# An antibody Fv against the RCK C-terminal domain of YbjL

The target is the RCK C-terminal domain of the putative Escherichia coli transport protein YbjL: RGLDTDANRKVYLPVIRAYRVGPELVAWTDGKNLRELGIYRQTGCYIERIRRNGILANPDGDAVLQMGDEIALVGYPDAHARLDPSFRN

The starting Fv is: VH: QVQLVQSGAEVKKPGASVKVSCKGSGYTFTEGQIHWVRQAPGQRLEWIGEILPFRGYTYYNQKFKGRVTLTVDISASTAYMELSSLRSEDTAVYYCARHVFPGGGGGGYDVWGQGTLVTVSS VL: DVVMTQSPLSLPVTPGEPASISCRSSQSLLNFLGLQFLNWYLQKPGQSPQLLIYGASNRFSGVPDRFSGSGSGTDFTLKISRVEAEDVGVYYCMQPFGTPPTFGQGTKVEIK

The predicted pose of the binder on its target:
């Protein structure tokens, strides 16, 4: 018997959301790459893709975030809720 | 219940390698990271590295660069830490720990393995 | 590396009395989301560490409410309102903010 329902699967499945890299995030990075920043430890999400000037890439740990990057974060809904200001209000 | 069970104590000579296993049960092993932390006698805890099993992403404390390798066998729900070129100062208890986000911001090591004593002596 | 400095390093207590442990980091542990990345762990004699406090002030599930964490930026405090015999062990603050994550020296709490 499967204990996994569609609703339970949605709760336990990671989702992808896009976030734009702004001045506060860039200042925080202080030029550090993704490996040095510990993004997963701080957010519960990992970066699947970076879109920069229309080019979409899978970053490695040596990548450095820049102003205006659009990053695709993969994580569970509660991790995304911590990042999305609209859910805080 | 969530458990991390580690392999047993090891005695090694300088220059050898050791591979410690960490088997998880009671949860989906690909969710979250496994971290490795050691504690030499009378010393503070020291982070060795981390692995995200889903992607295989690893990062190591630069202190151990070139000597440590973290791997996972997802089908066996087991993480491994291999430390090579052992020295007497590597004598320590080695822990694996699960990293989670329990809510309210931030994360932590909620489940730890029992520890594996590795003794390096001539 | 972020240096974590605890005070005191040894803390003998009488059961029923309060205890307070200080932790200072060499740089701010506040991230871009306004979250404080400071954890407290207890290592009881002969055991693995256990999580007490995460995010500076959040009690982990199952941790008694006599434990509380506070502080921000670089200065953090763990308080035990009434120490019990089961609270003996070494308390570590720890930052998962930067790479590598680092621990304080530990504060040994023991019954006098």
């Amino acid at each position: 018997r499967g204990l996994d329902t569609d609703a339970n699967r949605k709760v336990y499945l990671p989702v992808i959301r896009a976030y734009r890299v702004g001045p506060e995030l860039v200042a925080w990075t202080d030029g550090k790459n993704l490996r040095e920043l510990g993004i997963y430890r701080q957010t519960g999400c990992y970066i699947e893709r970076i879109r920069r000037n229309g080019i979409l890439a899978n970053p490695d740990g040596d990548a450095v975030l820049q102003m205006g990057d659009e990053i695709a974060l993969v994580g569970y809904p509660d991790a995304h809720a911590r990042l999305d200001p609209s859910f805080r209000n | 219940q969530v458990q991390l069970v580690q392999s047993g104590a090891e005695v090694k000579k300088p220059g050898a390698s050791v591979k410690v296993s960490c088997k998880g049960s009671g949860y989906t092993f690909t969710e979250g990271q496994i971290h490795w932390v050691r504690q030499a006698p009378g010393q503070r805890l020291e982070w060795i590295g981390e692995i995200l099993p889903f992607r295989g992403y690893t990062y190591y404390n630069q202190k151990f660069k070139g000597r440590v390798t973290l791997t996972v066998d997802i089908s066996a729900s087991t993480a491994y830490m291999e430390l090579s070129s052992l020295r007497s100062e590597d004598t320590a208890v080695y822990y694996c720990a699960r990293h989670v986000f329990p809510g309210g911001g931030g994360g932590g090591y909620d489940v730890w393995g029992q520890g594996t004593l590795v003794t390096v002596s001539s | 590396d972020v240096v974590m400095t605890q005070s005191p390093l040894s803390l003998p207590v009488t059961p029923g009395e309060p205890a307070s442990i200080s932790c200072r980091s060499s740089q701010s542990l506040l991230n871009f989301l306004g979250l404080q990345f400071l954890n407290w762990y207890l290592q009881k004699p002969g055991q693995s560490p256990q999580l007490l406090i995460y995010g500076a002030s959040n009690r982990f599930s199952g941790v008694p409410d006599r434990f509380s964490g506070s502080g921000s930026g670089t200065d953090f405090t763990l308080k035990i309102s009434r120490v019990e015999a089961e609270d003996v062990g070494v308390y570590y603050c720890m930052q998962p903010f930067g790479t590598p994550p680092t621990f304080g020296q530990g504060t040994k709490v023991e019954i006098k």

Binder residues are marked HC (heavy chain) or LC (light chain) and numbered sequentially along each chain; unmarked residues belong to the target. Nothing here has been assayed: structures and binding effects are all predictions.

The site covers a helical stretch carrying Arg35, Glu36, Tyr40, Arg41 and Gln42, and the following strand with Tyr46 and Glu48. The heavy chain faces Tyr40 and the strand, the light chain faces Gln42 and a hydrophobic patch around Trp28, and both touch Arg41. Each step modifies the running best, initially the starting Fv.

## Around Tyr40 and Arg41

The first step is HC Q33Y + LC G98E. HC Gln33 lies against Tyr40, and the LC Gly98 backbone hydrogen-bonds to Arg41. There is reason to expect much weaker binding, and the pair is dropped. No reliable complex emerges; either larger side chain might crowd the site.

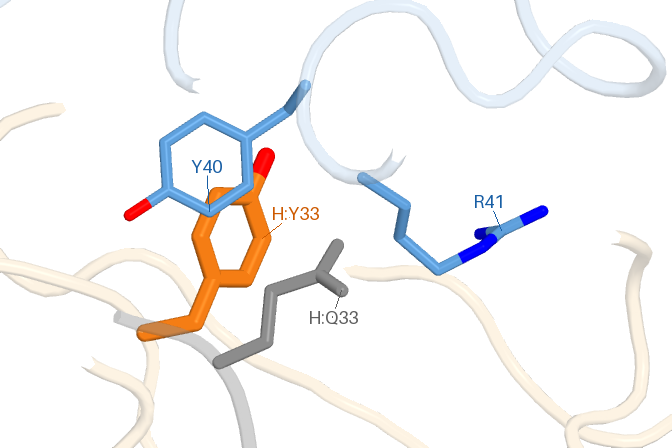
HC Q33Y beside Tyr40 and Arg41, with the old side chain gray, the new one orange and target residues blue. In every panel, a dashed line is a polar contact in that particular model; the text goes by what most predictions agree on, which may be fewer bonds.

HC F101M replaces a CDR-H3 ring that touches Tyr40, Arg41, Thr43, Gly44 and Arg82. The variant is predicted to keep its affinity and, like any tie, is not carried forward. Methionine still reaches Arg41, Thr43 and Gly44, so a flexible hydrophobic chain apparently suffices.

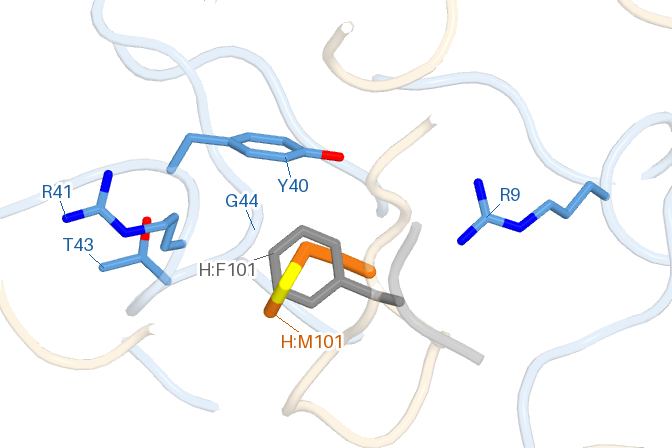
HC F101M near Tyr40, Arg41, Thr43 and Gly44, with the old binder laid onto the new pose.

HC L52F enlarges a CDR-H2 leucine resting on Tyr40 and Tyr46. The computed effect is neutral. Phenylalanine touches only Tyr46, while HC His99 picks up Tyr40, perhaps compensating.

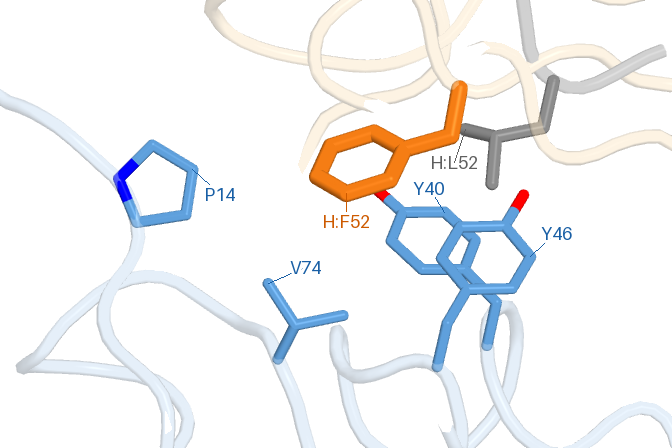
HC L52F with Pro14, Tyr40, Tyr46 and Val74.

HC F101Y + LC N31S adds a hydroxyl to the ring over Arg41 and Gly44 and shortens a hydrogen-bond partner of Gln42. We should expect far weaker binding, so neither change stays. Without a trustworthy pose, the damage cannot be traced to either.

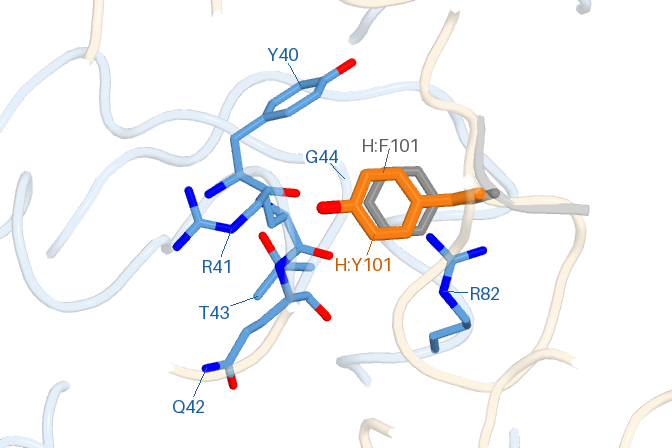
HC F101Y laid onto the earlier design's pose, near Tyr40 through Gly44 and Arg82.

HC E31Q + HC R55G removes two charges: HC Glu31 hydrogen-bonds to Tyr76, while HC Arg55 contacts Tyr46 and forms a salt bridge with Glu48. The variant keeps about the same predicted affinity. Glutamine lies against Val11 and Tyr76, and glycine makes no lasting contact, suggesting that this salt bridge is dispensable.

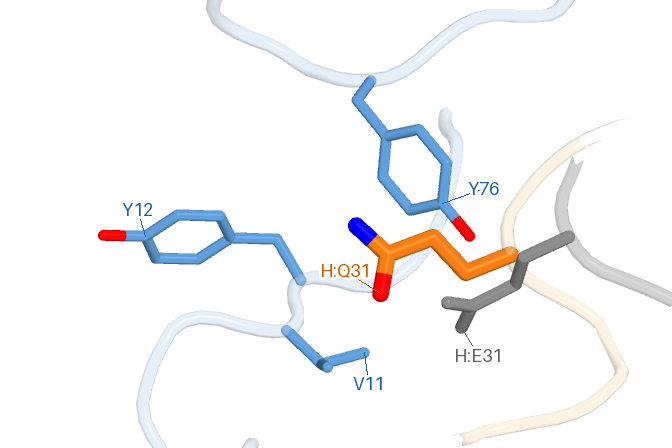
HC E31Q with Val11, Tyr12 and Tyr76.

HC H99F changes a CDR-H3 histidine that sits against Arg41. The modelled effect is strongly favorable, and this becomes the running best. Phenylalanine has the same partner, so contacts alone do not explain the gain. Plausibly its larger, less polar ring offers the arginine a better cation–π surface and costs less to bury.

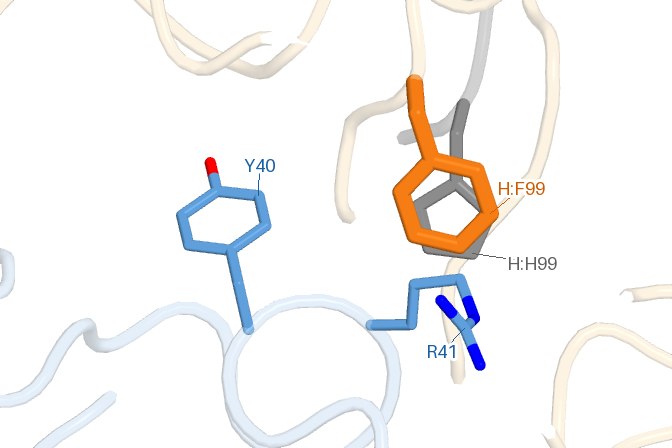
HC H99F beside Tyr40 and Arg41.

## The flanks at Arg9, Arg35 and Glu48

HC T28Y puts a ring in CDR-H1, where threonine touches Arg9. Binding is expected to be neither stronger nor weaker. Tyrosine meets Tyr12 instead, apparently trading one peripheral contact for another.

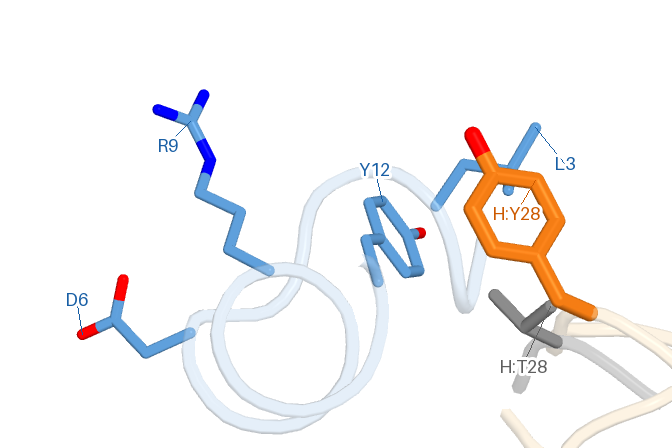
HC T28Y with Leu3, Asp6, Arg9 and Tyr12.

LC T99D alters a CDR-L3 threonine that hydrogen-bonds to Arg41 and to the backbone of Arg35 and Glu36. The variant loses much of its predicted affinity and is discarded. Aspartate gains a salt bridge with Arg35 but gives up those hydrogen bonds. A likely reason is that a carboxylate, unlike a hydroxyl, cannot donate to backbone carbonyls.

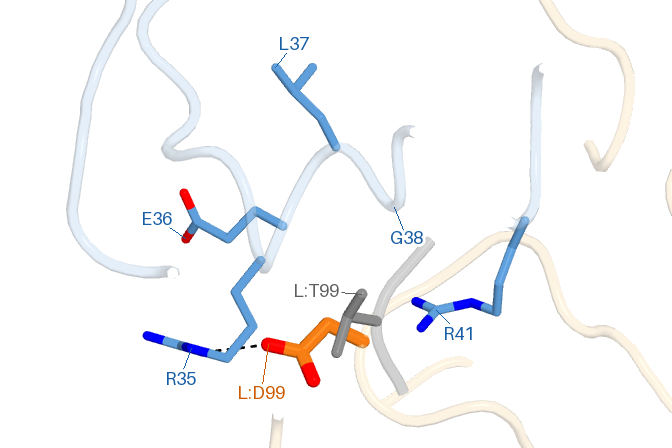
LC T99D with Arg35, Glu36 and Arg41.

HC R55K swaps the cation that lies on Tyr46 and pairs with Glu48. The predicted effect is neutral. Lysine preserves both interactions, as suits another long, positive side chain.

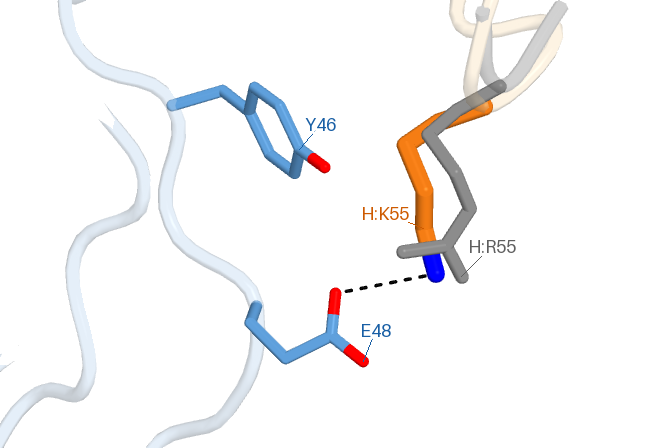
HC R55K with Tyr46 and Glu48.

## The helix from Tyr40 to Gln42 and its neighbors

HC Q33S shortens the glutamine against Tyr40. There is reason to expect weaker binding, and glutamine stays. Serine still touches Tyr40, though it may cover less of the ring.

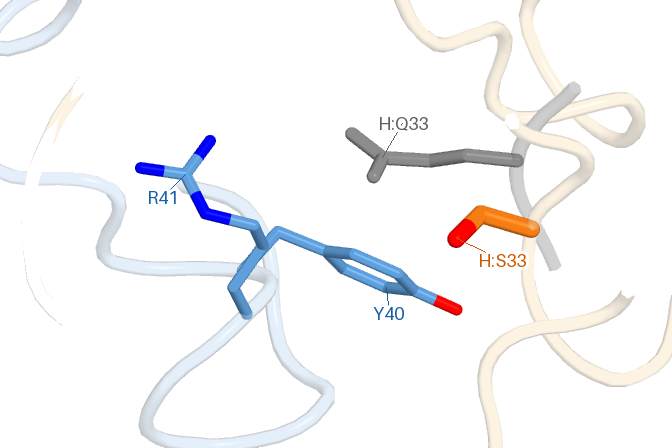
HC Q33S beside Tyr40 and Arg41.

HC F99E puts an acid where phenylalanine meets Arg41. Predicted affinity falls sharply, and phenylalanine is retained. The variant has no dependable pose. I infer that this position needs a ring more than a countercharge, particularly as HC Glu50 already pairs with Arg41.

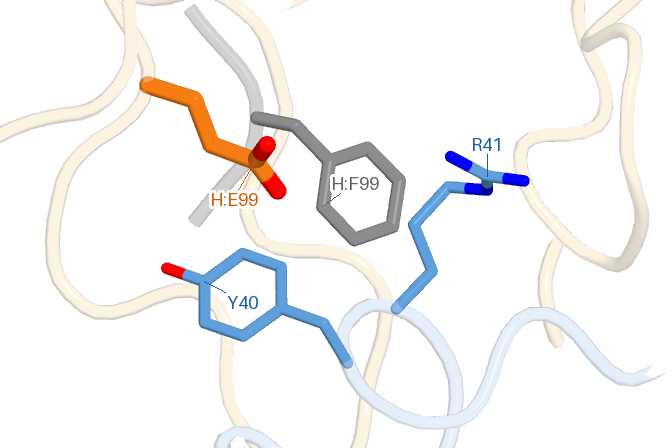
HC F99E beside Tyr40 and Arg41.

HC Q33S + HC F54A trims side chains lying on Tyr40 and Tyr46, respectively. The computed effect is neutral, leaving the running best unchanged. Both smaller residues keep their partners, while LC Leu33 gains Arg82 and LC Phe32 loses Leu25. Since serine alone does worse, alanine may be offsetting its cost.

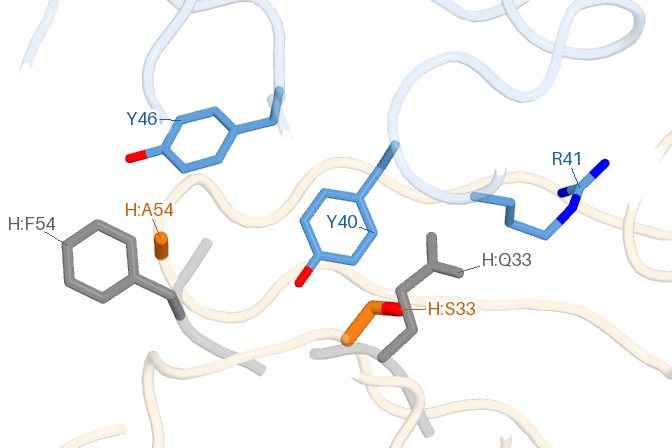
HC Q33S + HC F54A with Tyr40, Arg41 and Tyr46.

LC F97Y adds a hydroxyl to a CDR-L3 residue that rests on Gln42 and hydrogen-bonds to it through the backbone. We can expect stronger binding, and the change joins the running best. Tyrosine keeps those contacts and both touches and hydrogen-bonds to Trp28, which LC Asn31 now also reaches. The hydroxyl probably helps by tying the loop to the indole.

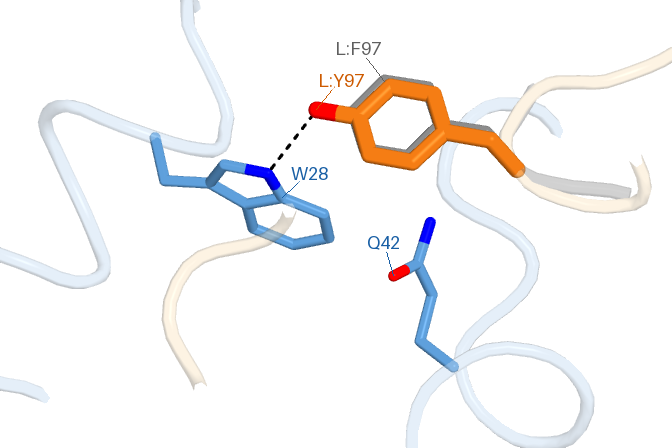
LC F97Y with Trp28 and Gln42.

HC Y59Q + LC G98E replaces a tyrosine touching Arg35 and Gly61, and the glycine whose backbone holds Arg41. The variant is predicted to lose affinity and is set aside. Glutamine keeps only Arg35; glutamate preserves the backbone bond and adds a salt bridge to Lys32. Lost aromatic packing or strain at the former glycine could be responsible.

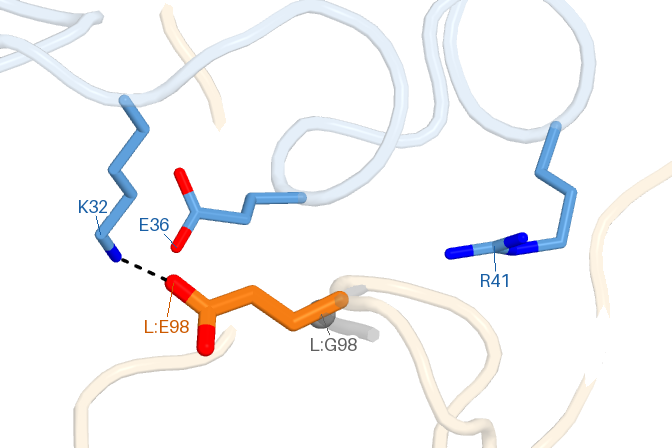
LC G98E with Lys32, Glu36 and Arg41.

HC F54A + HC F99Y changes the phenylalanines on Tyr46 and Arg41, respectively. The modelled effect is favorable, and both are carried forward. Alanine still touches Tyr46, while HC Tyr99 contacts Tyr40 and Arg41 and hydrogen-bonds to the latter's backbone. HC Arg55, HC Tyr57 and LC Asn31 gain hydrogen bonds to the backbone of Glu48, Ile47 and Gln42, respectively. The hydroxyl may anchor the ring while alanine lets CDR-H2 settle, but neither change is tested alone.

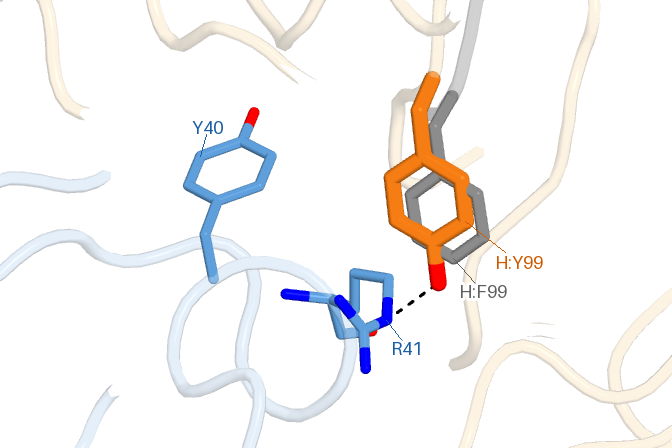
HC F99Y beside Tyr40 and Arg41.

## The CDR-H1 and CDR-H2 contacts

HC E31D shortens the acid now resting against Tyr76. There is reason to expect about the same binding. Aspartate hydrogen-bonds to Tyr76 and forms a salt bridge with Arg9, but at this edge such bonds may merely replace those with water.

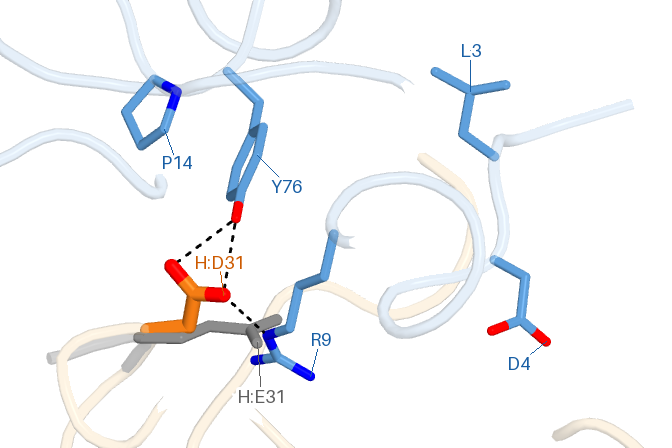
HC E31D with Arg9, Pro14 and Tyr76.

HC E50I puts a branched hydrocarbon in place of the salt-bridge partner of Arg41. The variant suffers a large predicted loss of affinity, and glutamate stays. No convincing complex is modelled; presumably the enclosed arginine needs its countercharge.

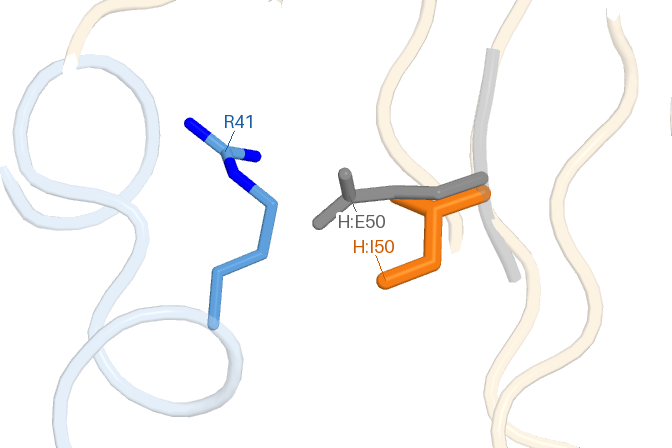
HC E50I laid onto the earlier design's pose, beside Arg41.

HC A54L adds bulk where alanine touches Tyr46. The computed effect is neutral, so alanine remains. Leucine reaches Pro14 as well, but the bonds to the Ile47 and Glu48 backbone disappear, suggesting an even trade of hydrogen bonding for packing.

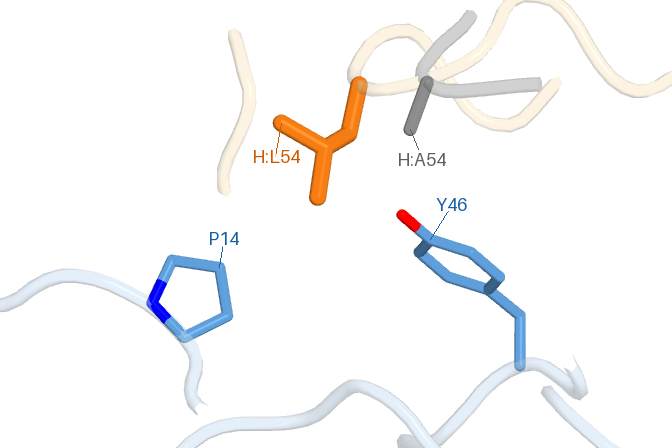
HC A54L with Pro14 and Tyr46.

## What the target wants

The best design carries HC F54A + HC H99Y + LC F97Y and is predicted, with a confidently modelled interface, to bind far better than the start: VH: QVQLVQSGAEVKKPGASVKVSCKGSGYTFTEGQIHWVRQAPGQRLEWIGEILPARGYTYYNQKFKGRVTLTVDISASTAYMELSSLRSEDTAVYYCARYVFPGGGGGGYDVWGQGTLVTVSS VL: DVVMTQSPLSLPVTPGEPASISCRSSQSLLNFLGLQFLNWYLQKPGQSPQLLIYGASNRFSGVPDRFSGSGSGTDFTLKISRVEAEDVGVYYCMQPYGTPPTFGQGTKVEIK

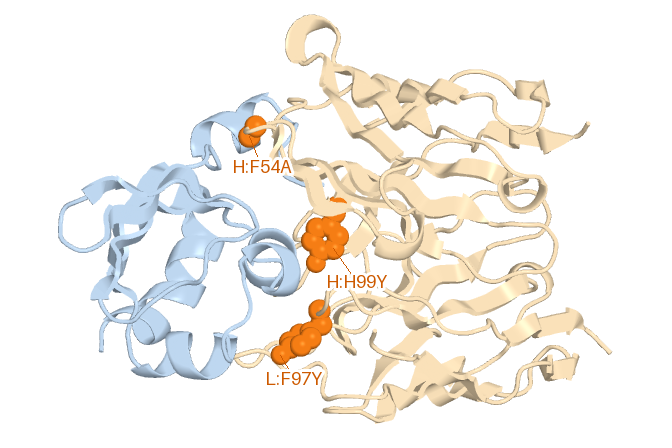
The final complex, with the target pale blue, the binder pale orange and side chains that differ from the start as orange spheres.

The predictions favor a binder built around Arg41: an acid at HC 50, phenylalanine or tyrosine at HC 99, and hydrogen bonds from the CDR-L3 backbone and LC Thr99. Next to this core, they favor tyrosine at LC 97 to span Gln42 and Trp28, and accept phenylalanine or methionine at HC 101. Glutamine is the safer choice at HC 33, and HC 54 needs no ring against Tyr46. The changes tried at HC 28, 31, 52 and 55 make little difference.

They argue against removing the HC 50 acid or placing one at HC 99 or LC 99. LC Gly98 and LC Asn31 are prudently left alone, though that evidence comes only from paired changes. Extra salt bridges at the rim bring no predicted gain in any variant that makes them.